Designing a minibinder for a bacterial pyridoxamine 5'-phosphate oxidase domain protein

The target is a bacterial protein containing a pyridoxamine 5'-phosphate oxidase N-terminal domain, and the sequence used may be just one domain of it.

Target sequence: MPPLKPDELHAFLTTGRHILKLATLTPDGWPYIVPVWYIYDGSAFTILARPKNRWVAYIEADPRVSLCIDTVEAPYTRVLVKGRAEIVDPQWIGPWQDLAVRYLGAEAGQAYYEETKMMPRVNIRIAPQEVTTWGGGGWHPRYRS

The starting design, a helical minibinder of 84 residues: GLSEEELEELVEKAQRYIAIALVIYTAAREAGKTYNEAIDVAAEVFKGLGVKSKETVRELVHIALLPPSQYSDEDLRELARKVR

Predicted starting complex, target first:
Amino acid sequence: MPPLKPDELHAFLTTGRHILKLATLTPDGWPYIVPVWYIYDGSAFTILARPKNRWVAYIEADPRVSLCIDTVEAPYTRVLVKGRAEIVDPQWIGPWQDLAVRYLGAEAGQAYYEETKMMPRVNIRIAPQEVTTWGGGGWHPRYRS
Amino acid sequence: GLSEEELEELVEKAQRYIAIALVIYTAAREAGKTYNEAIDVAAEVFKGLGVKSKETVRELVHIALLPPSQYSDEDLRELARKVR
Repeated sequence: MPPLKPDELHAFLTTGRHILKLATLTPDGWPYIVPVWYIYDGSAFTILARPKNRWVAYIEADPRVSLCIDTVEAPYTRVLVKGRAEIVDPQWIGPWQDLAVRYLGAEAGQAYYEETKMMPRVNIRIAPQEVTTWGGGGWHPRYRS
Repeated sequence: GLSEEELEELVEKAQRYIAIALVIYTAAREAGKTYNEAIDVAAEVFKGLGVKSKETVRELVHIALLPPSQYSDEDLRELARKVR
């Protein structure tokens, strides 16, 4: 199956409410995976976390991450990214309003933002180093002989 | 002060209340109610469960709407103290 064209990739990452599955490394080298909300700006992914989420500490110790964004049902669209996570301005909550509105809708998301905007958050930016995509309209390359 | 055991029991109670809040909120939204109307429905039910603060009911609903990774154990502990 051919990869997503650049416009298709951008559309997939910027529309809908797909969950990003973020893989991090624990101090002893085990993978630790967390589902998160994200915003993609055409260059990088932004994720917000609570400061005491354990996986924030994992990223601080080892910034190497992988992530997967995919569809729940066939045809399966898949985006795999290898990159490095960077904590950017740990005092600024970043696009929390945009995240809440994207995933909860305008009414509920705005209300949630208003109730939680004073809670501390960590802004995490992931610039892709390697991107692999599959458009979901056929067979997966791994199963090709 | 709460002992660790007492706090753990409150966390379990809060988790049950979060589940109840999700069911009530979701049903109200599916019935066409607005966000604020759905919160009001949940708040009325939770009065019968001993939670009189609408703000606490709103917090229960908000946590119920998040993936578990988007709130910390400390967030749950703080909410747990409010449902006692």

One part of the target's site is a helical stretch carrying Leu104, Glu107, Ala108, Ala111, Tyr112 and Glu115. Another is a largely hydrophobic patch formed by Val34, Pro35, Val36 and Trp37. The site also includes the polar residues Arg50, Lys52, Asn53 and Arg54. The binder meets these mainly with its second and third helices, the loop after the third, and the start of the fourth.

Every effect described here comes from comparing predicted complexes, so structures and outcomes alike are computed rather than measured. Each design makes one change to the best design so far and is judged against it.

What happens when the binder's Ser69 goes to Ala? The design performs about the same in silico. This loop serine rests against the target's Val34 and hydrogen bonds to the backbone of Pro35. Alanine keeps the Val34 contact and loses that bond, while its own backbone bonds to the target's Asn53 and the binder's Gln70 bonds to the backbone of Trp37. These gains may offset the loss. The starting design remains the best so far.

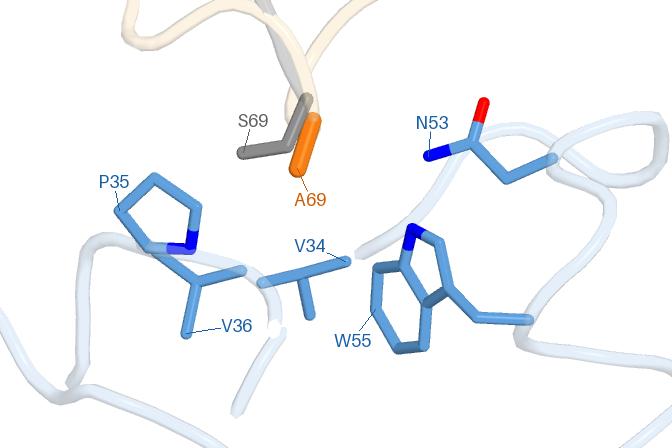
Ser69 to Ala near the target's Val34, Pro35 and Asn53, with the old side chain in gray, the new one in orange and target residues in blue. Only one of the repeated predictions is pictured each time, with dashes for its possible hydrogen bonds; a bond that most other predictions lack is treated as absent in the text.

How does changing Leu66 to Ile, in the same binder loop, work out? It is computed to be favorable. Both side chains lie against the target's Trp37 and Tyr112, aromatic residues that suit a hydrocarbon partner. Isoleucine branches closer to the backbone and may seat the loop a little differently. In keeping with that, the binder's His62 now touches the target's Ala111, and Gln70 hydrogen bonds to the backbone of Trp37. Ile66 is carried forward.

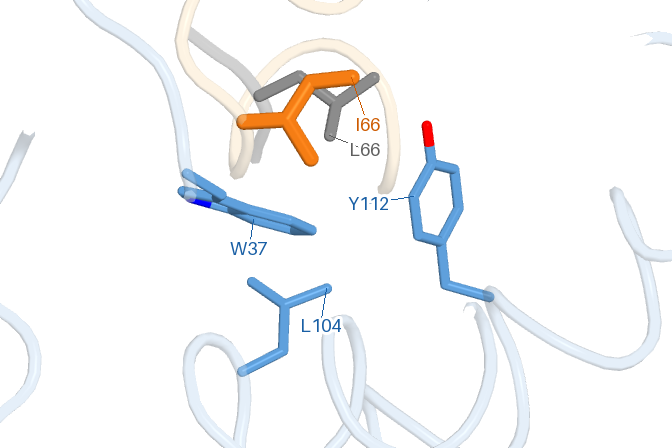
Leu66 to Ile, shown with the target's Trp37, Leu104 and Tyr112.

What about Gln70 to Met, further along the loop? This design outperforms the best design so far in silico. Glutamine sits against the target's Val36 and Trp37 and bonds to the backbone of Trp37. Methionine gives up the bond, keeps the packing and also reaches the target's Trp96. A flexible, nonpolar side chain probably suits these greasy surroundings better than an amide does. The gain comes even though the binder's Arg29 loses its salt bridge to the target's Glu107. Met70 is kept alongside Ile66.

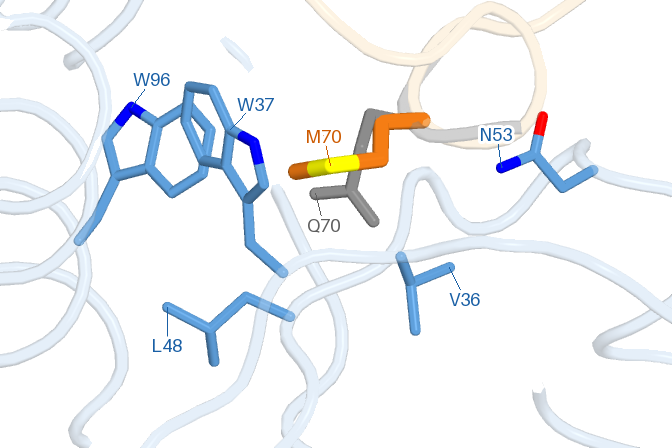
Gln70 to Met among the target's Val36, Trp37 and Trp96.

What is the effect of Asp75 to Glu in the binder's fourth helix? It is expected to hurt badly. Aspartate forms a salt bridge with the target's Arg50, and so does glutamate, so the contacts do not explain the drop. One possibility is that the longer side chain can make the pairing only in a less comfortable geometry. Asp75 stays.

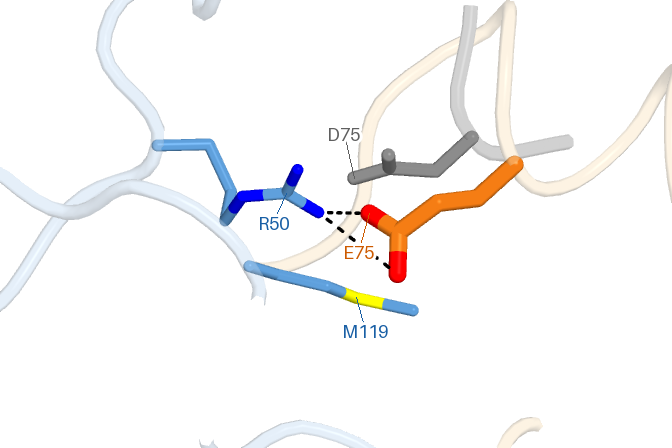
Asp75 to Glu beside the target's Arg50 and Met119.

How does Ser69 to Ala fare now that Ile66 and Met70 are in place? Again it is computed to be neutral. Alanine loses the hydrogen bond to the target's Pro35 backbone but still touches Val34. With either residue, the binder's backbone here bonds to the target's Asn53 and Trp55. This suggests that the placement of the main chain counts for more than the hydroxyl. The change is not adopted.

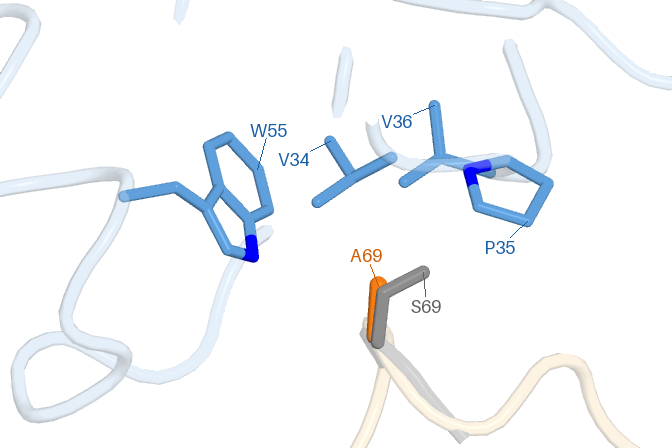
Ser69 to Ala, shown with the target's Val34, Pro35 and Trp55.

What does His62 to Glu do on the binder's third helix? The design underperforms by a wide margin in silico. Histidine lies against the target's Ala111 and Tyr112 and hydrogen bonds to Glu115. With glutamate, the binder cannot be placed reliably on the target, so there are no new contacts to interpret. A likely cause is repulsion between the new negative charge and Glu115. His62 is retained.

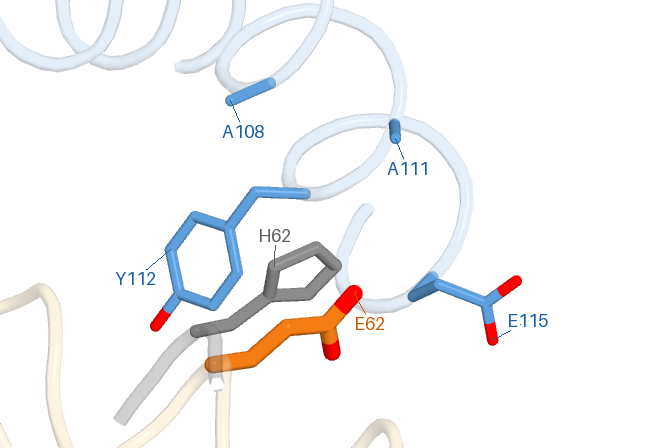
His62 to Glu near the target's Ala111, Tyr112 and Glu115.

And if the binder's Thr34, in the loop before the second helix, becomes Ser? The change is expected neither to help nor to hurt. Threonine only grazes the target's Glu107, and serine makes no consistent contact with the target. Removing a methyl group at the rim of the interface seems to matter little, and the best design so far is unchanged.

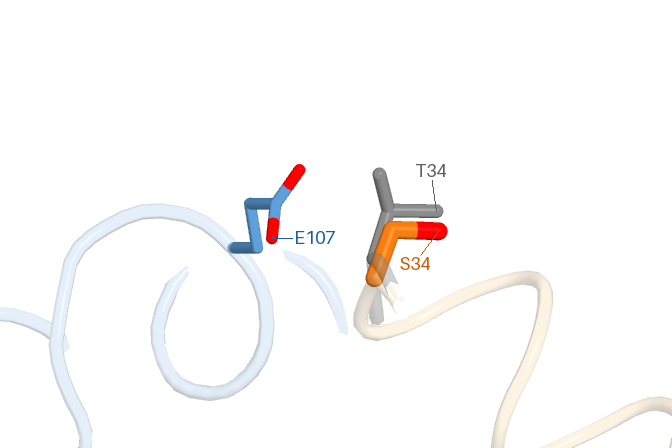
Thr34 to Ser beside the target's Glu107.

What comes of changing the binder's Asp75 to Trp? It is computed to be strongly unfavorable. The small acid that pairs with the target's Arg50 gives way to a large, uncharged ring system, and the prediction no longer settles on a dependable binding position. Lost charge, added bulk or both could be responsible. The change is discarded.

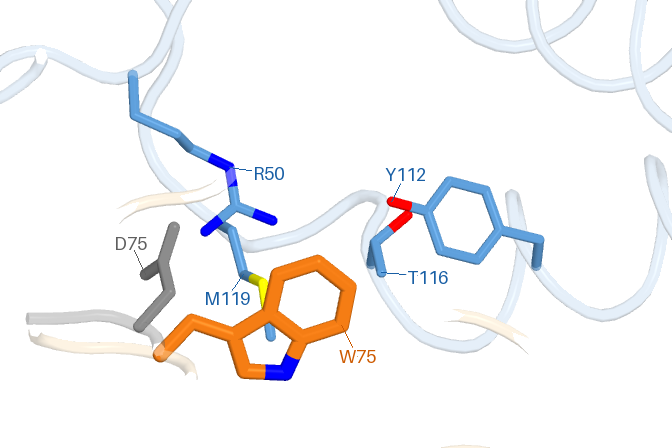
Asp75 to Trp, shown with the target's Arg50, Tyr112, Thr116 and Met119.

How does the binder respond to His62 to Arg? The change is expected to help. Where histidine makes a hydrogen bond to the target's Glu115, arginine makes a salt bridge and lies along that residue. It no longer touches Ala111, but stays against Tyr112 and adds a hydrogen bond to it involving the backbone. A long side chain with a positive tip plausibly suits an aromatic ring that has an acid beside it.

The neighbors adjust too. The binder's Arg29 regains its salt bridge with the target's Glu107, and the binder's Tyr35 trades packing on Glu107 for packing on Tyr112 and a hydrogen bond to Glu115. The binder's Glu59 is no longer close to Glu115, which removes an encounter between like charges. Arg62 joins Ile66 and Met70 in the best design so far.

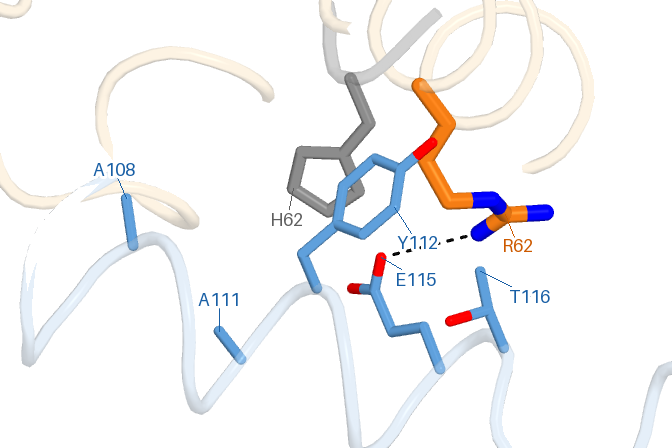
His62 to Arg among the target's Ala111, Tyr112 and Glu115.

What follows from changing the binder's Arg62 to Phe? In silico, the design underperforms severely. The ring spreads across the target's Leu104, Ala108, Ala111, Tyr112 and Glu115, and the binder's Leu65 and Met70 gain contacts with Leu104 and Trp96, respectively. However, arginine's salt bridge to Glu115 and its hydrogen bond to Tyr112 are gone, as are the binder's bonds from Arg29 to Glu107 and from Tyr35 to Glu115. Broader hydrophobic contact apparently cannot replace this polar network, so Arg62 stays.

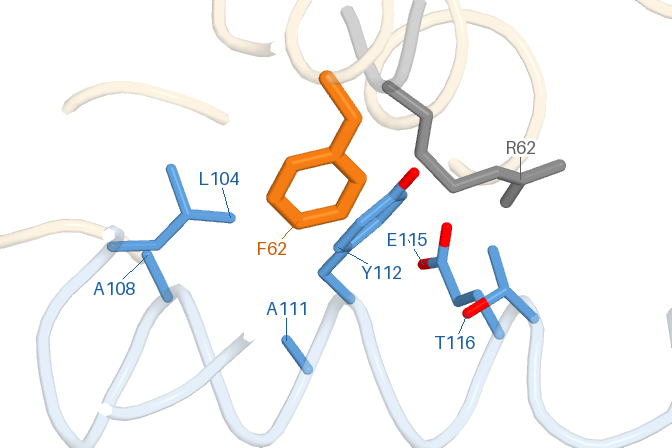
Arg62 to Phe, shown with the target's Leu104, Ala108, Ala111, Tyr112 and Glu115.

What about Ser72 to Gly in the binder's loop? It makes no clear difference in silico. Serine rests against the target's Lys52, whereas glycine, having no side chain, just skims Arg50 and Asn53. Meanwhile the binder's Met70 gains contact with the target's Trp96, and Asp75 with Arg50. The Lys52 contact seems minor or easily compensated. Ser72 is left in place.

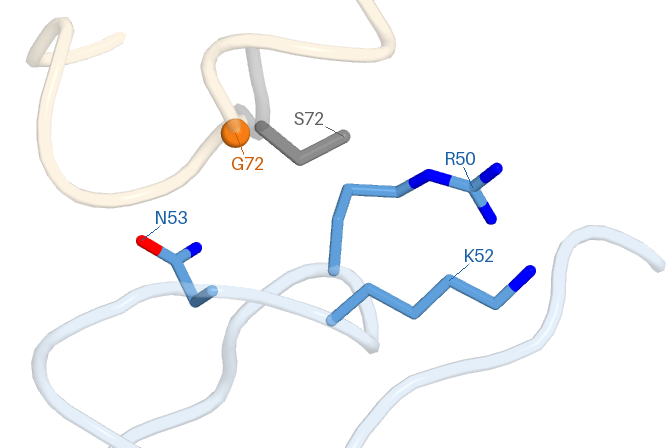
Ser72 to Gly near the target's Arg50, Lys52 and Asn53.

How does the binder's Ser69 to Thr turn out? It is computed to be unfavorable. Threonine makes the same contacts as serine, touching the target's Val34 and Pro35, bonding to the Pro35 backbone and keeping the main-chain bonds to Asn53 and Trp55. The contacts therefore offer no explanation. Since the smaller alanine is tolerated in earlier designs, the extra methyl group may crowd the spot or strain the loop. Serine is retained.

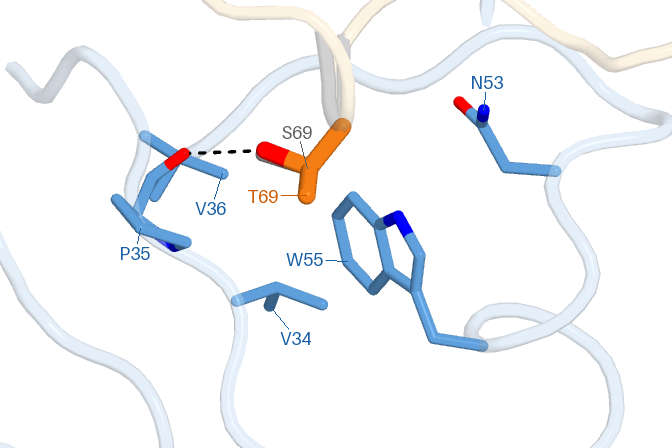
Ser69 to Thr among the target's Val34, Pro35, Asn53 and Trp55.

What is the result of Tyr71 to Gln in the same binder loop? This change is expected to hurt. Tyrosine only brushes the target's Arg50 and Asn53, and glutamine does likewise, with a faint touch on Tyr112. Elsewhere, the binder's Arg62 stops packing against the target's Glu115. With so little direct contact, the effect may be indirect, with the ring helping to hold the binder's loop in shape. The change is set aside.

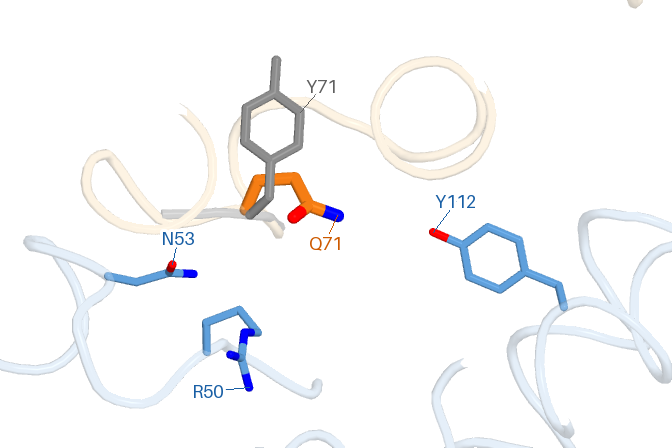
Tyr71 to Gln, shown with the target's Arg50, Asn53 and Tyr112.

And the binder's Tyr71 to Phe? The design is level with the best design so far in silico. Phenylalanine has the same light contact with the target's Arg50 and Asn53, although the binder's Ser69 loses its bond to the Pro35 backbone. Taken with the glutamine result, this suggests that the ring matters at position 71 and the hydroxyl does not. With nothing gained, Tyr71 stays.

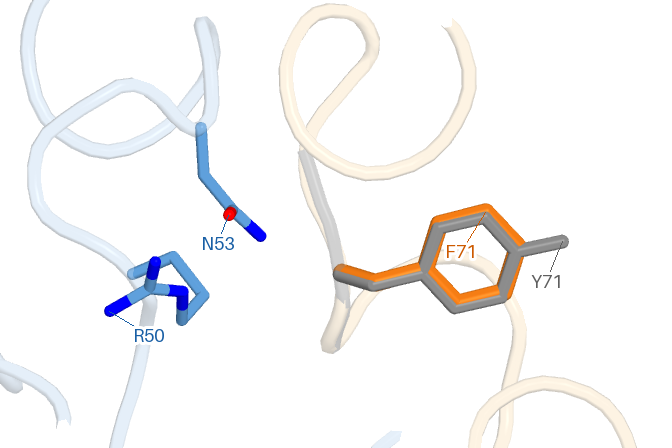
Tyr71 to Phe beside the target's Arg50 and Asn53.

What does changing the binder's Arg62 to Tyr bring? It is expected to hurt a great deal. Tyrosine keeps both the packing and the hydrogen bond with the target's Tyr112, but lies against Thr116 and Met119 and leaves Glu115. The binder's Ile66 also shifts from the target's Tyr112 to Trp96. Histidine and arginine both bond to Glu115 and neither phenylalanine nor tyrosine does, so that polar link is probably what this position needs. Arg62 is kept.

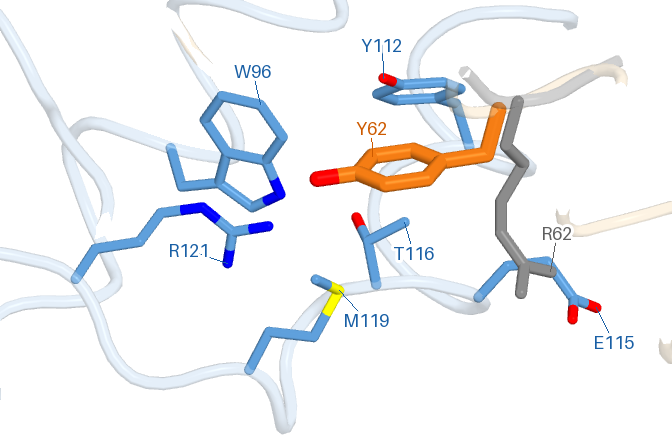
Arg62 to Tyr, shown with the target's Tyr112, Glu115, Thr116 and Met119.

What happens when the binder's Asp75 goes to Lys? The design heavily underperforms the best design so far in silico. The salt bridge with the target's Arg50 disappears, lysine finds no lasting partner on the target, and the binder's Arg62 loses its packing against Glu115. Two positive charges are likely to repel, but charge cannot be the whole story, because glutamate also fares poorly here. The position seems to need an acid that is also short. Asp75 stays.

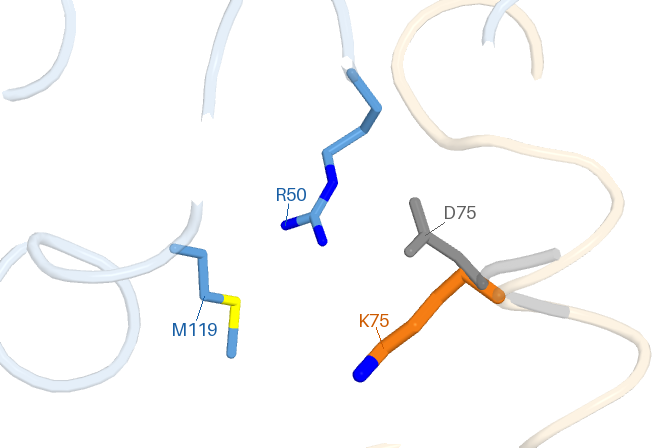
Asp75 to Lys near the target's Arg50 and Met119.

The best design overall carries Leu66 to Ile, Gln70 to Met and His62 to Arg. It far outperforms the starting design in silico, and its interface is predicted with confidence.

Final sequence: GLSEEELEELVEKAQRYIAIALVIYTAAREAGKTYNEAIDVAAEVFKGLGVKSKETVRELVRIALIPPSMYSDEDLRELARKVR

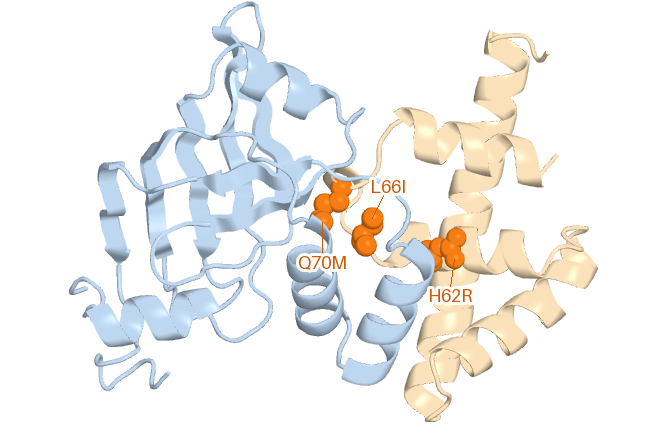
The whole final complex, with the target in pale blue, the binder in pale orange and the side chains that differ from the start as orange spheres.

So what does this target want from a binder? At its acidic helix, the predictions favor positive and hydrogen-bonding partners. Arginine at binder position 62 does best among the residues tried, pairing with the target's Glu115 while lying against Tyr112. The binder's Arg58 and Tyr35 also engage Glu115, and Arg29 pairs with Glu107, though these are not varied.

At the hydrophobic patch, the predictions favor nonpolar side chains in the binder's loop: isoleucine at 66 against the target's Trp37 and Tyr112, and methionine at 70 against Val36 and Trp37. They also favor a small residue at 69, serine or alanine, whose backbone bonds to the target's Asn53 and Trp55, and an aromatic ring at 71. Opposite the target's Arg50, only aspartate does well among the residues tried at binder position 75, and the unvaried Asp73 pairs with the target's Arg54 nearby. Binder positions 34 and 72 tolerate the smaller residues tried.

The predictions disfavor glutamate, phenylalanine or tyrosine at binder position 62, threonine at 69, glutamine at 71, and a longer, bulkier or positive side chain at 75. Throughout, they favor a match of charge and size over sheer extent of contact.